An arginine on one helix of the target, a nucleotide-binding universal stress protein of the UspA family from Allokutzneria, sits within a cluster of acidic side chains from a 67-residue minibinder. All structures and binding effects described here are computed, and none has been measured.

The target sequence is: MAQRNTAPIVVGVDGGELGRRALAWAVEEARRRGCPVQAIHVWAHTPVNDVLLGSVRQMHEQARALLRQEVCAVTEGMEGIPEIVQECIPGTPANVLIEVAQDAAMLVLGRHRGGVARQAFIGSVSSACARRAFCPVVVIPGPRPRRNNAAEG

The starting binder is: QFSLEEYKKLIEEYGIKKVEAALAKDSEGDIFLYLFLKDGSLIIIAKVPEEFLEEAKKLVEEVQKAQ

The two are predicted to dock like this:
Amino acid sequence: MAQRNTAPIVVGVDGGELGRRALAWAVEEARRRGCPVQAIHVWAHTPVNDVLLGSVRQMHEQARALLRQEVCAVTEGMEGIPEIVQECIPGTPANVLIEVAQDAAMLVLGRHRGGVARQAFIGSVSSACARRAFCPVVVIPGPRPRRNNAAEG
Amino acid sequence: QFSLEEYKKLIEEYGIKKVEAALAKDSEGDIFLYLFLKDGSLIIIAKVPEEFLEEAKKLVEEVQKAQ
Repeated sequence: MAQRNTAPIVVGVDGGELGRRALAWAVEEARRRGCPVQAIHVWAHTPVNDVLLGSVRQMHEQARALLRQEVCAVTEGMEGIPEIVQECIPGTPANVLIEVAQDAAMLVLGRHRGGVARQAFIGSVSSACARRAFCPVVVIPGPRPRRNNAAEG
Repeated sequence: QFSLEEYKKLIEEYGIKKVEAALAKDSEGDIFLYLFLKDGSLIIIAKVPEEFLEEAKKLVEEVQKAQ
């Protein structure tokens, strides 16, 4: 398969259900387009003064295992899996994602529906990315709370 | 370089009657083009440079007319 100059879809994966939904959408969209996916997990540094080298290595290994597990879960049973590049990058989510997405067709992120983050309609990371990125930001909202929907009918 | 290509691809993919579009200005004065699936499953956002504002307005009008 020859390399193509097709812009990738970049997706942020946080290890939760929201990140998995975003990843699933990105992979399926990339499959339709015939373009690669860059699956990015951004993990936070702990304060440096109290961190042992072994602890940082363990956190990085945990981040990689998390991302690998999410990609495997999303691609299970899929035909025509697109090329998926996995990267775990320490840093600030918006800054890292904007940097990686400089040449992307789009940047895909998950977002909570409701909960403690109610002050931000699309979330602070998505908002910062939309303001600064060179590509559209696609937000995949989480599922509606099941118990609330069941109570109303 | 900014373009509406990704918006148009997604409108074609989902169908124009299944989307809503809007322009909104944030507290810093930046203008954003939003595209929403009516079922609430997807939102697309990009900051619109001023030279593309008229094109973005036309897209919003096109989506609204198609309803």

The arginine is R131. It forms salt bridges with binder D26, E28 and D30, while binder F32 and K47 rest against it. Nearby, the binder's third strand pairs with a target strand, with backbone hydrogen bonds from I43 to target V139 and from I45 to target V137. The binder's first helix lies across target W25, R32, R33 and P136. Each candidate below carries a single change and is compared with the baseline, the best design up to that point.

The first candidate is I45V, in the binder's third strand. Besides its backbone bond, I45 packs against target I122 and A130. The candidate is a better predicted binder and becomes the baseline. V45 keeps the bond to V137 and the contact with A130 but gives up I122, and binder I44 now reaches target P136. Valine is β-branched like isoleucine but one carbon smaller, so it may let the paired strands settle more comfortably.

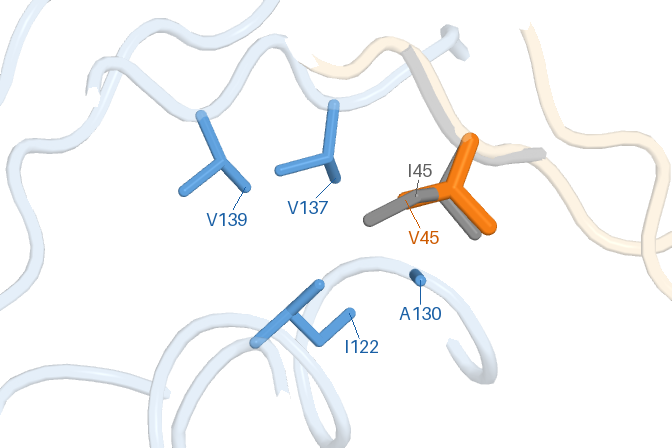
I45V beside target I122, A130, V137 and V139, with the old side chain in gray, the new one in orange and target residues in blue. The close-ups each come from a single predicted structure, whose polar contacts are dashed; the description keeps to bonds found in a majority of the models.

E28R reverses the charge of a binder loop residue that forms a salt bridge with target R131. Predicted binding is about the same, and the baseline keeps E28. The new arginine lies against R131, bringing like charges together. Arginines can stack on one another, and that packing, with D26 and D30 nearby, may offset the repulsion.

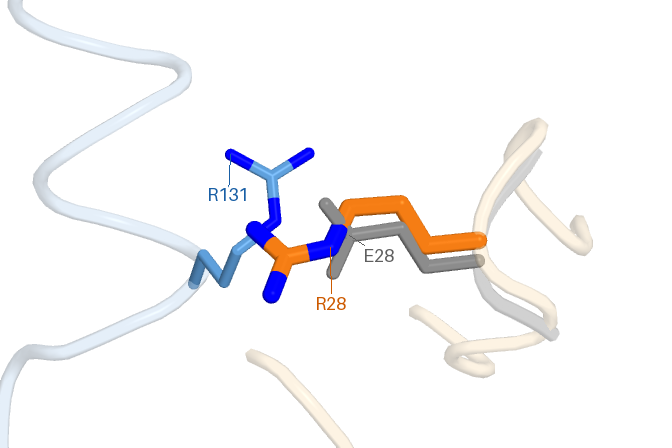
E28R beside target R131.

G40L adds a side chain in the loop before the third strand, where G40 makes a backbone hydrogen bond to target R113. The predicted effect is strongly negative, and glycine stays. No reliable bound arrangement emerges. Glycine allows backbone angles that are costly for other residues, so leucine may distort the turn or simply lack room.

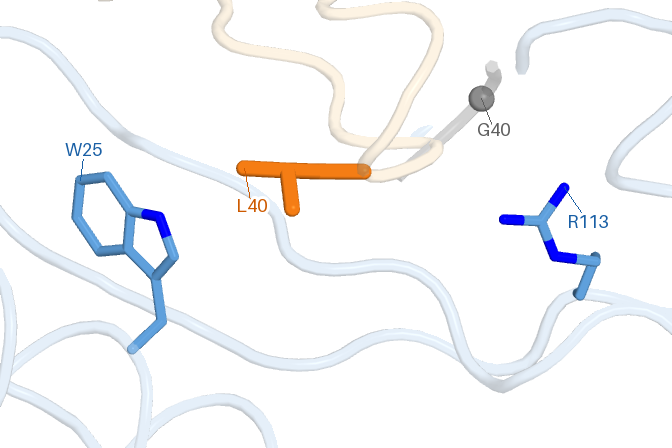
G40L laid onto the baseline pose, with target W25 and R113.

Farther along the third strand, A46Q replaces an alanine that touches target P136. This candidate is predicted to bind better, and the change is carried forward. Q46 contacts target C135 as well as P136, although binder I44 loses its contact with P136. Glutamine probably covers more of this target loop with its slender stem while leaving a polar tip that can stay hydrated.

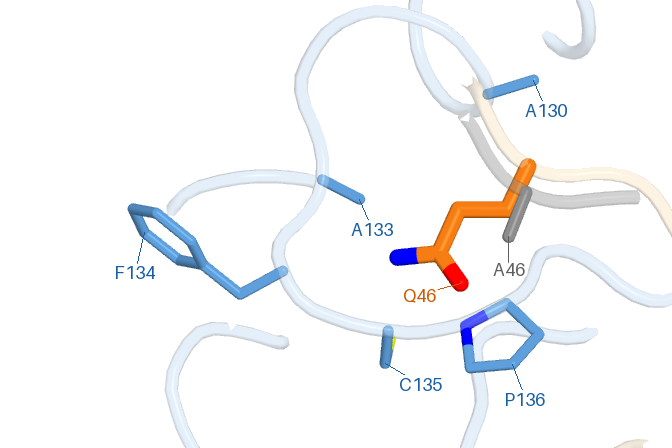
A46Q with target A130, A133, F134, C135 and P136.

I44M alters a residue of the same strand that now packs only against target V138. The predicted effect is positive, so M44 joins V45 and Q46 in the baseline. Methionine spans target P136 and V138, and elsewhere binder D39 gains a backbone hydrogen bond to target R144. A longer, more flexible nonpolar chain seems to fit this hydrophobic patch more fully.

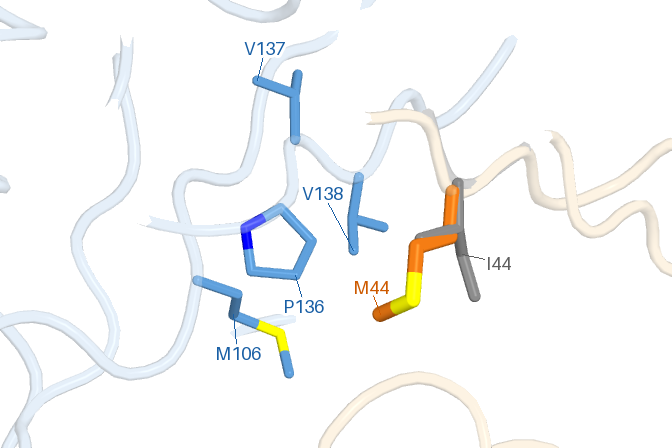
I44M with target M106, P136, V137 and V138.

D39S changes the loop residue that makes that backbone bond to R144. The candidate is a much poorer predicted binder and is set aside. The binder shifts its position on the target, S39 finds no lasting partner, and binder Y7 leaves target P136. Serine has the same backbone atoms, so the aspartate side chain may matter for shaping the loop or for its charge near the arginine.

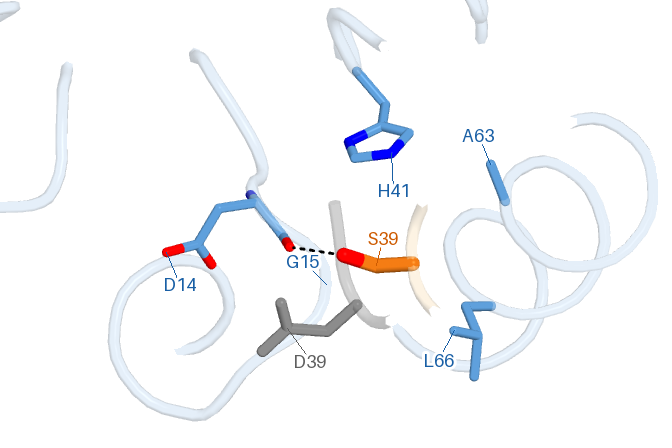
D39S with the old binder laid onto the new pose, showing target D14, G15, H41, A63 and L66.

In the binder's second strand, D30E lengthens an acid that is salt-bridged to target R131. It is predicted to bind far worse, and D30 is retained. The complex is too uncertain for new contacts to be assigned. Because the charge is unchanged, the likely cause is geometry, with the added methylene carrying the carboxylate out of position.

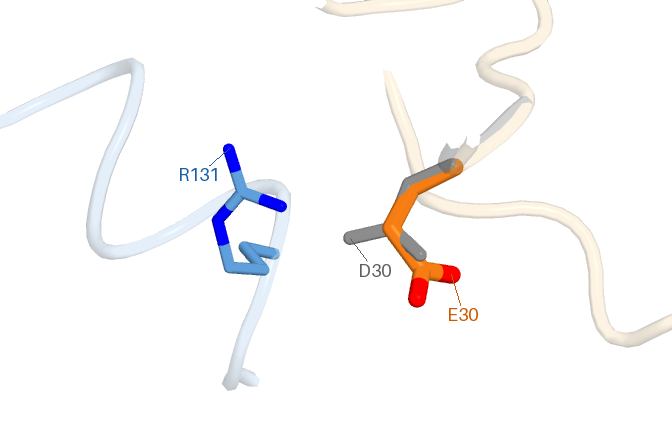
D30E laid onto the baseline pose, with target R131.

E28D shortens the loop glutamate that also pairs with target R131. The predicted effect is strongly negative, leaving the baseline as it is, and the binder cannot be placed with confidence. A lost salt bridge is not enough to explain this, since arginine is tolerated here. Aspartate may instead alter the loop's conformation or hold its charge too near binder D26 and D30.

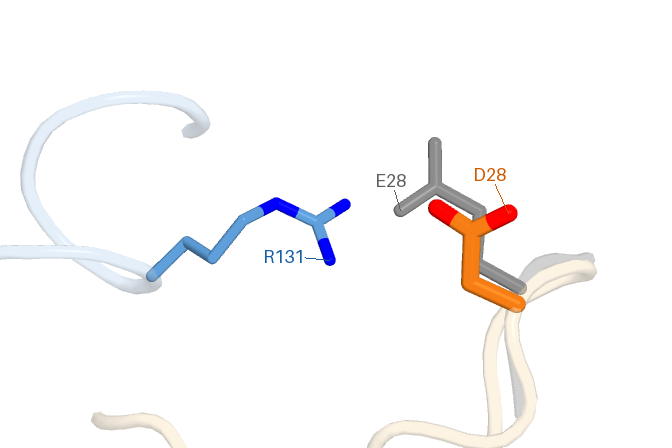
E28D laid onto the baseline pose, with target R131.

On the first helix, K9H replaces a lysine whose positive charge lies close to target R33. The predicted effect is neutral, and K9 remains. Histidine packs against R33 and hydrogen-bonds to it, while the bond between binder D39 and target R144 disappears. The local gain and the distant loss may cancel.

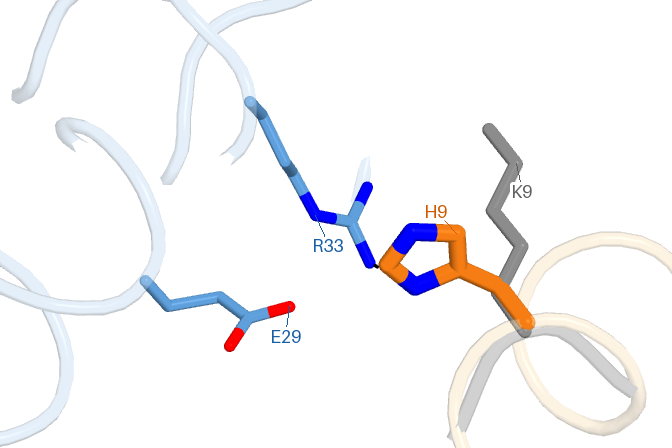
K9H with target E29 and R33.

M44D puts an acid where methionine covers target P136 and V138. This is a far poorer predicted binder, with no dependable model of the complex, and it is dropped. Aspartate is probably too short to span the patch, and its charge would have to shed water against a nonpolar surface.

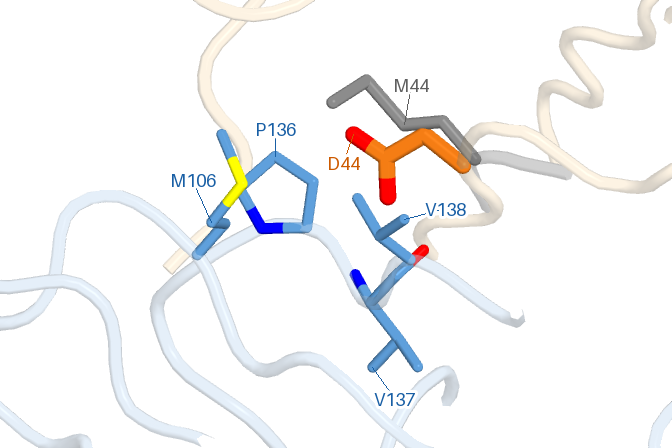
M44D laid onto the baseline pose, with target M106, P136, V137 and V138.

At the binder's N-terminus, Q1W enlarges a residue that only grazes target F134. The candidate is predicted to bind much worse, so Q1 stays. Its placement is uncertain, and the slight original contact does not explain so large a loss. An aromatic neighbor on the target is evidently no guarantee that an added ring will help.

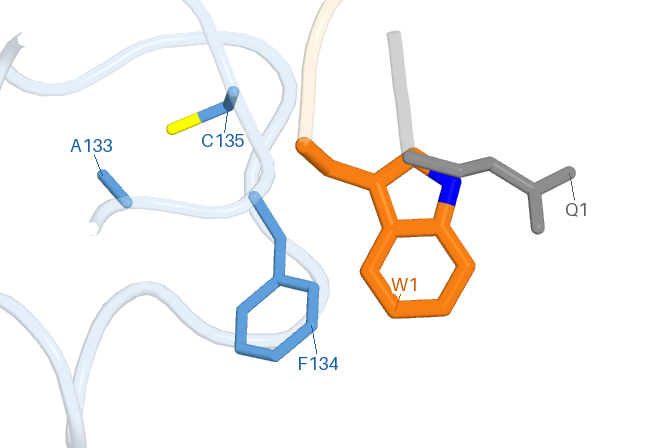
Q1W laid onto the baseline pose, with target A133, F134 and C135.

E6Q neutralizes a glutamate of the first helix that forms a salt bridge with target R33 and lies against target A105 and P136. The predicted effect is large and negative, and the change is discarded. No clear binding mode is found. Glutamine nearly matches glutamate in size and shape, which points to the charge as the feature that matters.

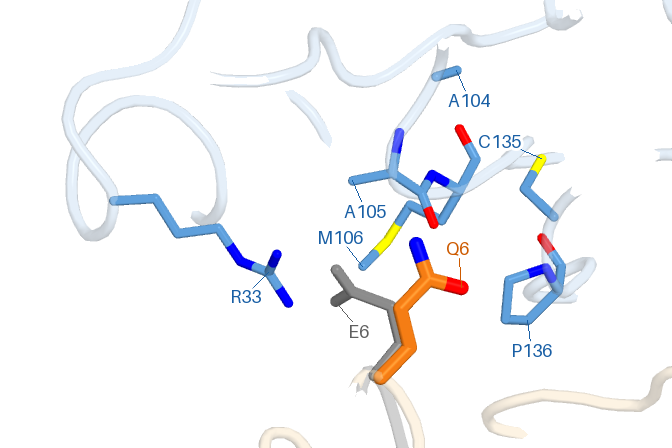
E6Q laid onto the baseline pose, with target R33, A104, A105, M106, C135 and P136.

Q46L exchanges the glutamine on target C135 and P136 for a nonpolar residue. The result is a much poorer predicted binder whose contacts cannot be trusted, and Q46 is kept. Alanine supports a bound arrangement here, so a polar tip is not essential. Leucine's forked bulk may be what fits badly against the target loop.

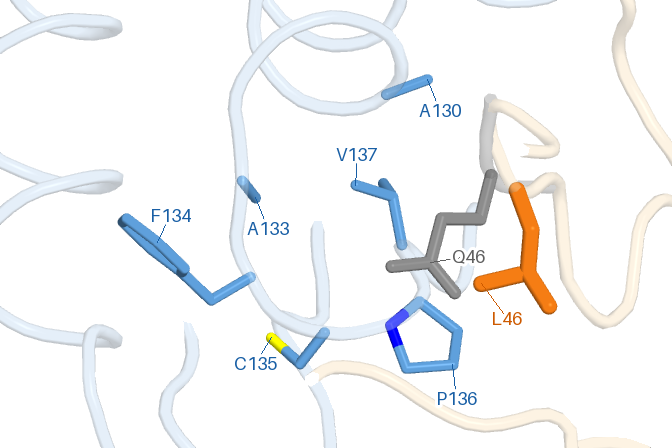
Q46L laid onto the baseline pose, with target A130, A133, F134, C135, P136 and V137.

D39N substitutes an amide for the loop acid that has a backbone bond to target R144. It is predicted to bind far worse, with no well-defined position on the target, and D39 remains. Asparagine preserves the approximate shape but, like serine, removes the charge. Together the two candidates suggest that the carboxylate is needed, although the backbone contact alone does not show why.

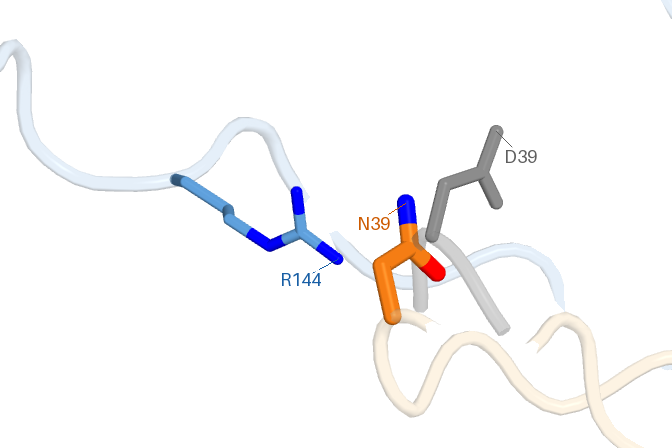
D39N laid onto the baseline pose, with target R144.

V45E introduces a charge where valine touches target A130 and bonds through its backbone to target V137. The predicted effect is sharply negative, and valine is retained. The model offers no convincing complex. Both isoleucine and valine are accommodated here, so glutamate probably suffers from burying its charge and from its weaker preference for strands.

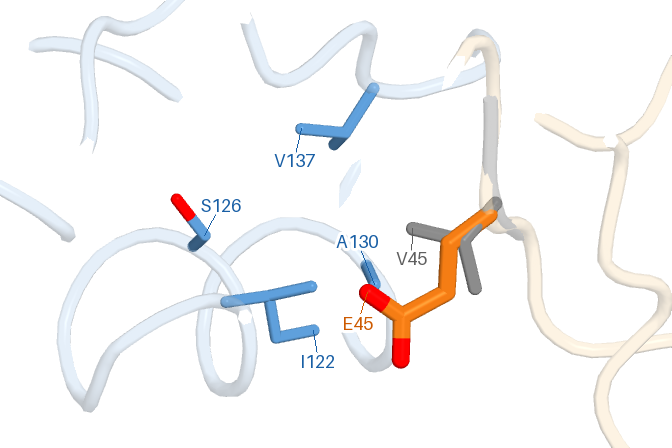
V45E laid onto the baseline pose, with target I122, S126, A130 and V137.

I43L moves the branch point of a side chain that, in the current baseline, packs against target F121 and I122 while its backbone pairs with target V139. The candidate is a far poorer predicted binder and is not adopted. Its bound orientation is unresolved. With size and hydrophobicity nearly constant, β-branching may be what steadies the strand and fits this surface.

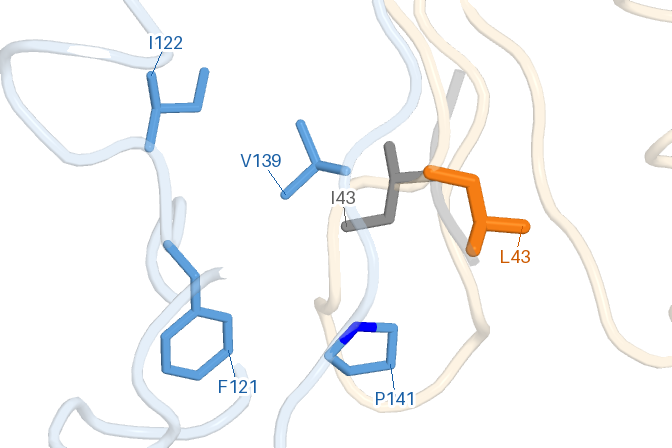
I43L with target F121, I122, V139 and P141.

M44K replaces the methionine over target P136 and V138 with another long, unbranched chain. It is predicted to bind much worse, no credible pose results, and methionine stays. Lysine has the reach but ends in a charge. Taken with M44D, this suggests that the patch disfavors charge of either sign.

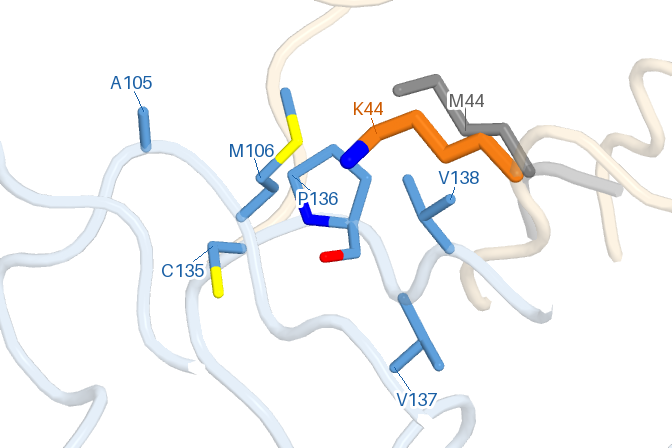
M44K laid onto the baseline pose, with target A105, M106, C135, P136, V137 and V138.

E6L puts a hydrocarbon in place of the glutamate that pairs with target R33 and touches target A105 and P136. The predicted effect is strongly negative, and E6 is kept. The interface cannot be modelled reliably. As with glutamine, loss of the salt bridge is the likely cause, and nonpolar packing apparently cannot replace it.

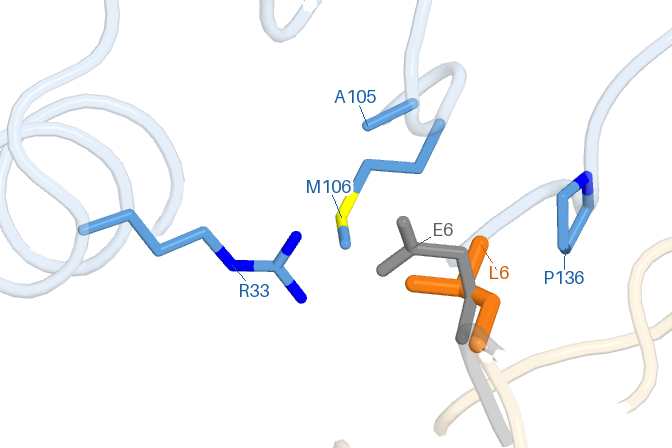
E6L laid onto the baseline pose, with target R33, A105, M106 and P136.

S41E changes a binder loop residue in light contact with target V139, I140 and P141. This candidate is a much poorer predicted binder, without a trustworthy bound structure, and serine remains. Glutamate may crowd the entry to the paired strands and bring charge up to nonpolar residues, though such faint contacts leave the cause uncertain.

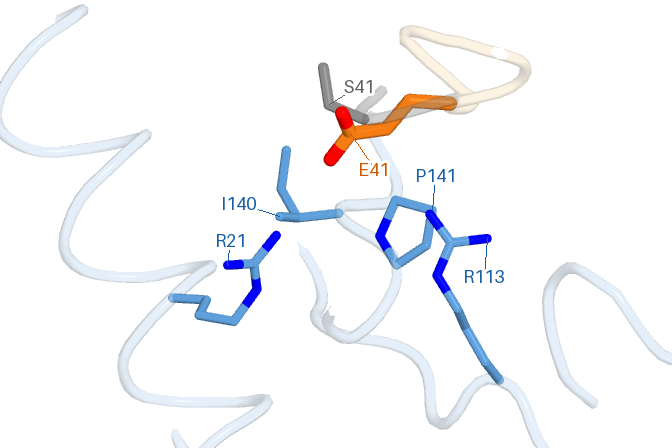
S41E laid onto the baseline pose, with target R21, R113, I140 and P141.

The best design overall is I44M+I45V+A46Q. It is predicted to bind far better than the starting binder, and its interface is modelled with confidence.

Its sequence is: QFSLEEYKKLIEEYGIKKVEAALAKDSEGDIFLYLFLKDGSLIMVQKVPEEFLEEAKKLVEEVQKAQ

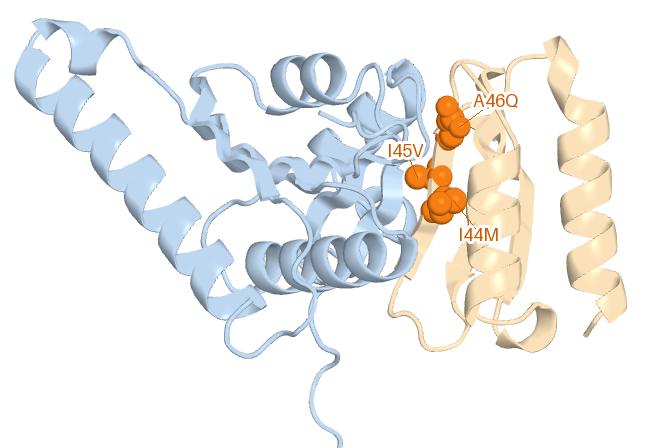
The whole final complex, with the target in pale blue, the binder in pale orange and the side chains of I44M+I45V+A46Q as orange spheres.

Against this target, the predictions favor a binder strand that pairs with target V137 and V139 and carries closely fitted side chains. On the binder, that means β-branched isoleucine at 43 for target F121 and I122, flexible nonpolar methionine at 44 for P136 and V138, compact valine at 45 for A130, and glutamine at 46 for C135 and P136. Binder L10, Y14 and L42 also meet target W25, though no candidate tests them.

Around this core, the predictions favor precisely placed acids: glutamate at binder position 6 for target R33, aspartate at 30 for target R131, and aspartate at 39 near target R144, followed by the small G40 and S41. There is some freedom at position 28, which accepts glutamate or arginine but not aspartate, and at position 9, which accepts lysine or histidine. The predictions argue against charge at 44 or 45, leucine at 43 or 46, loss of the acid at 6 or 39, and the larger residues tried at 1, 40 and 41. Even a chemically conservative change calls for caution on this surface, where one methylene or a shifted branch can have a large predicted cost.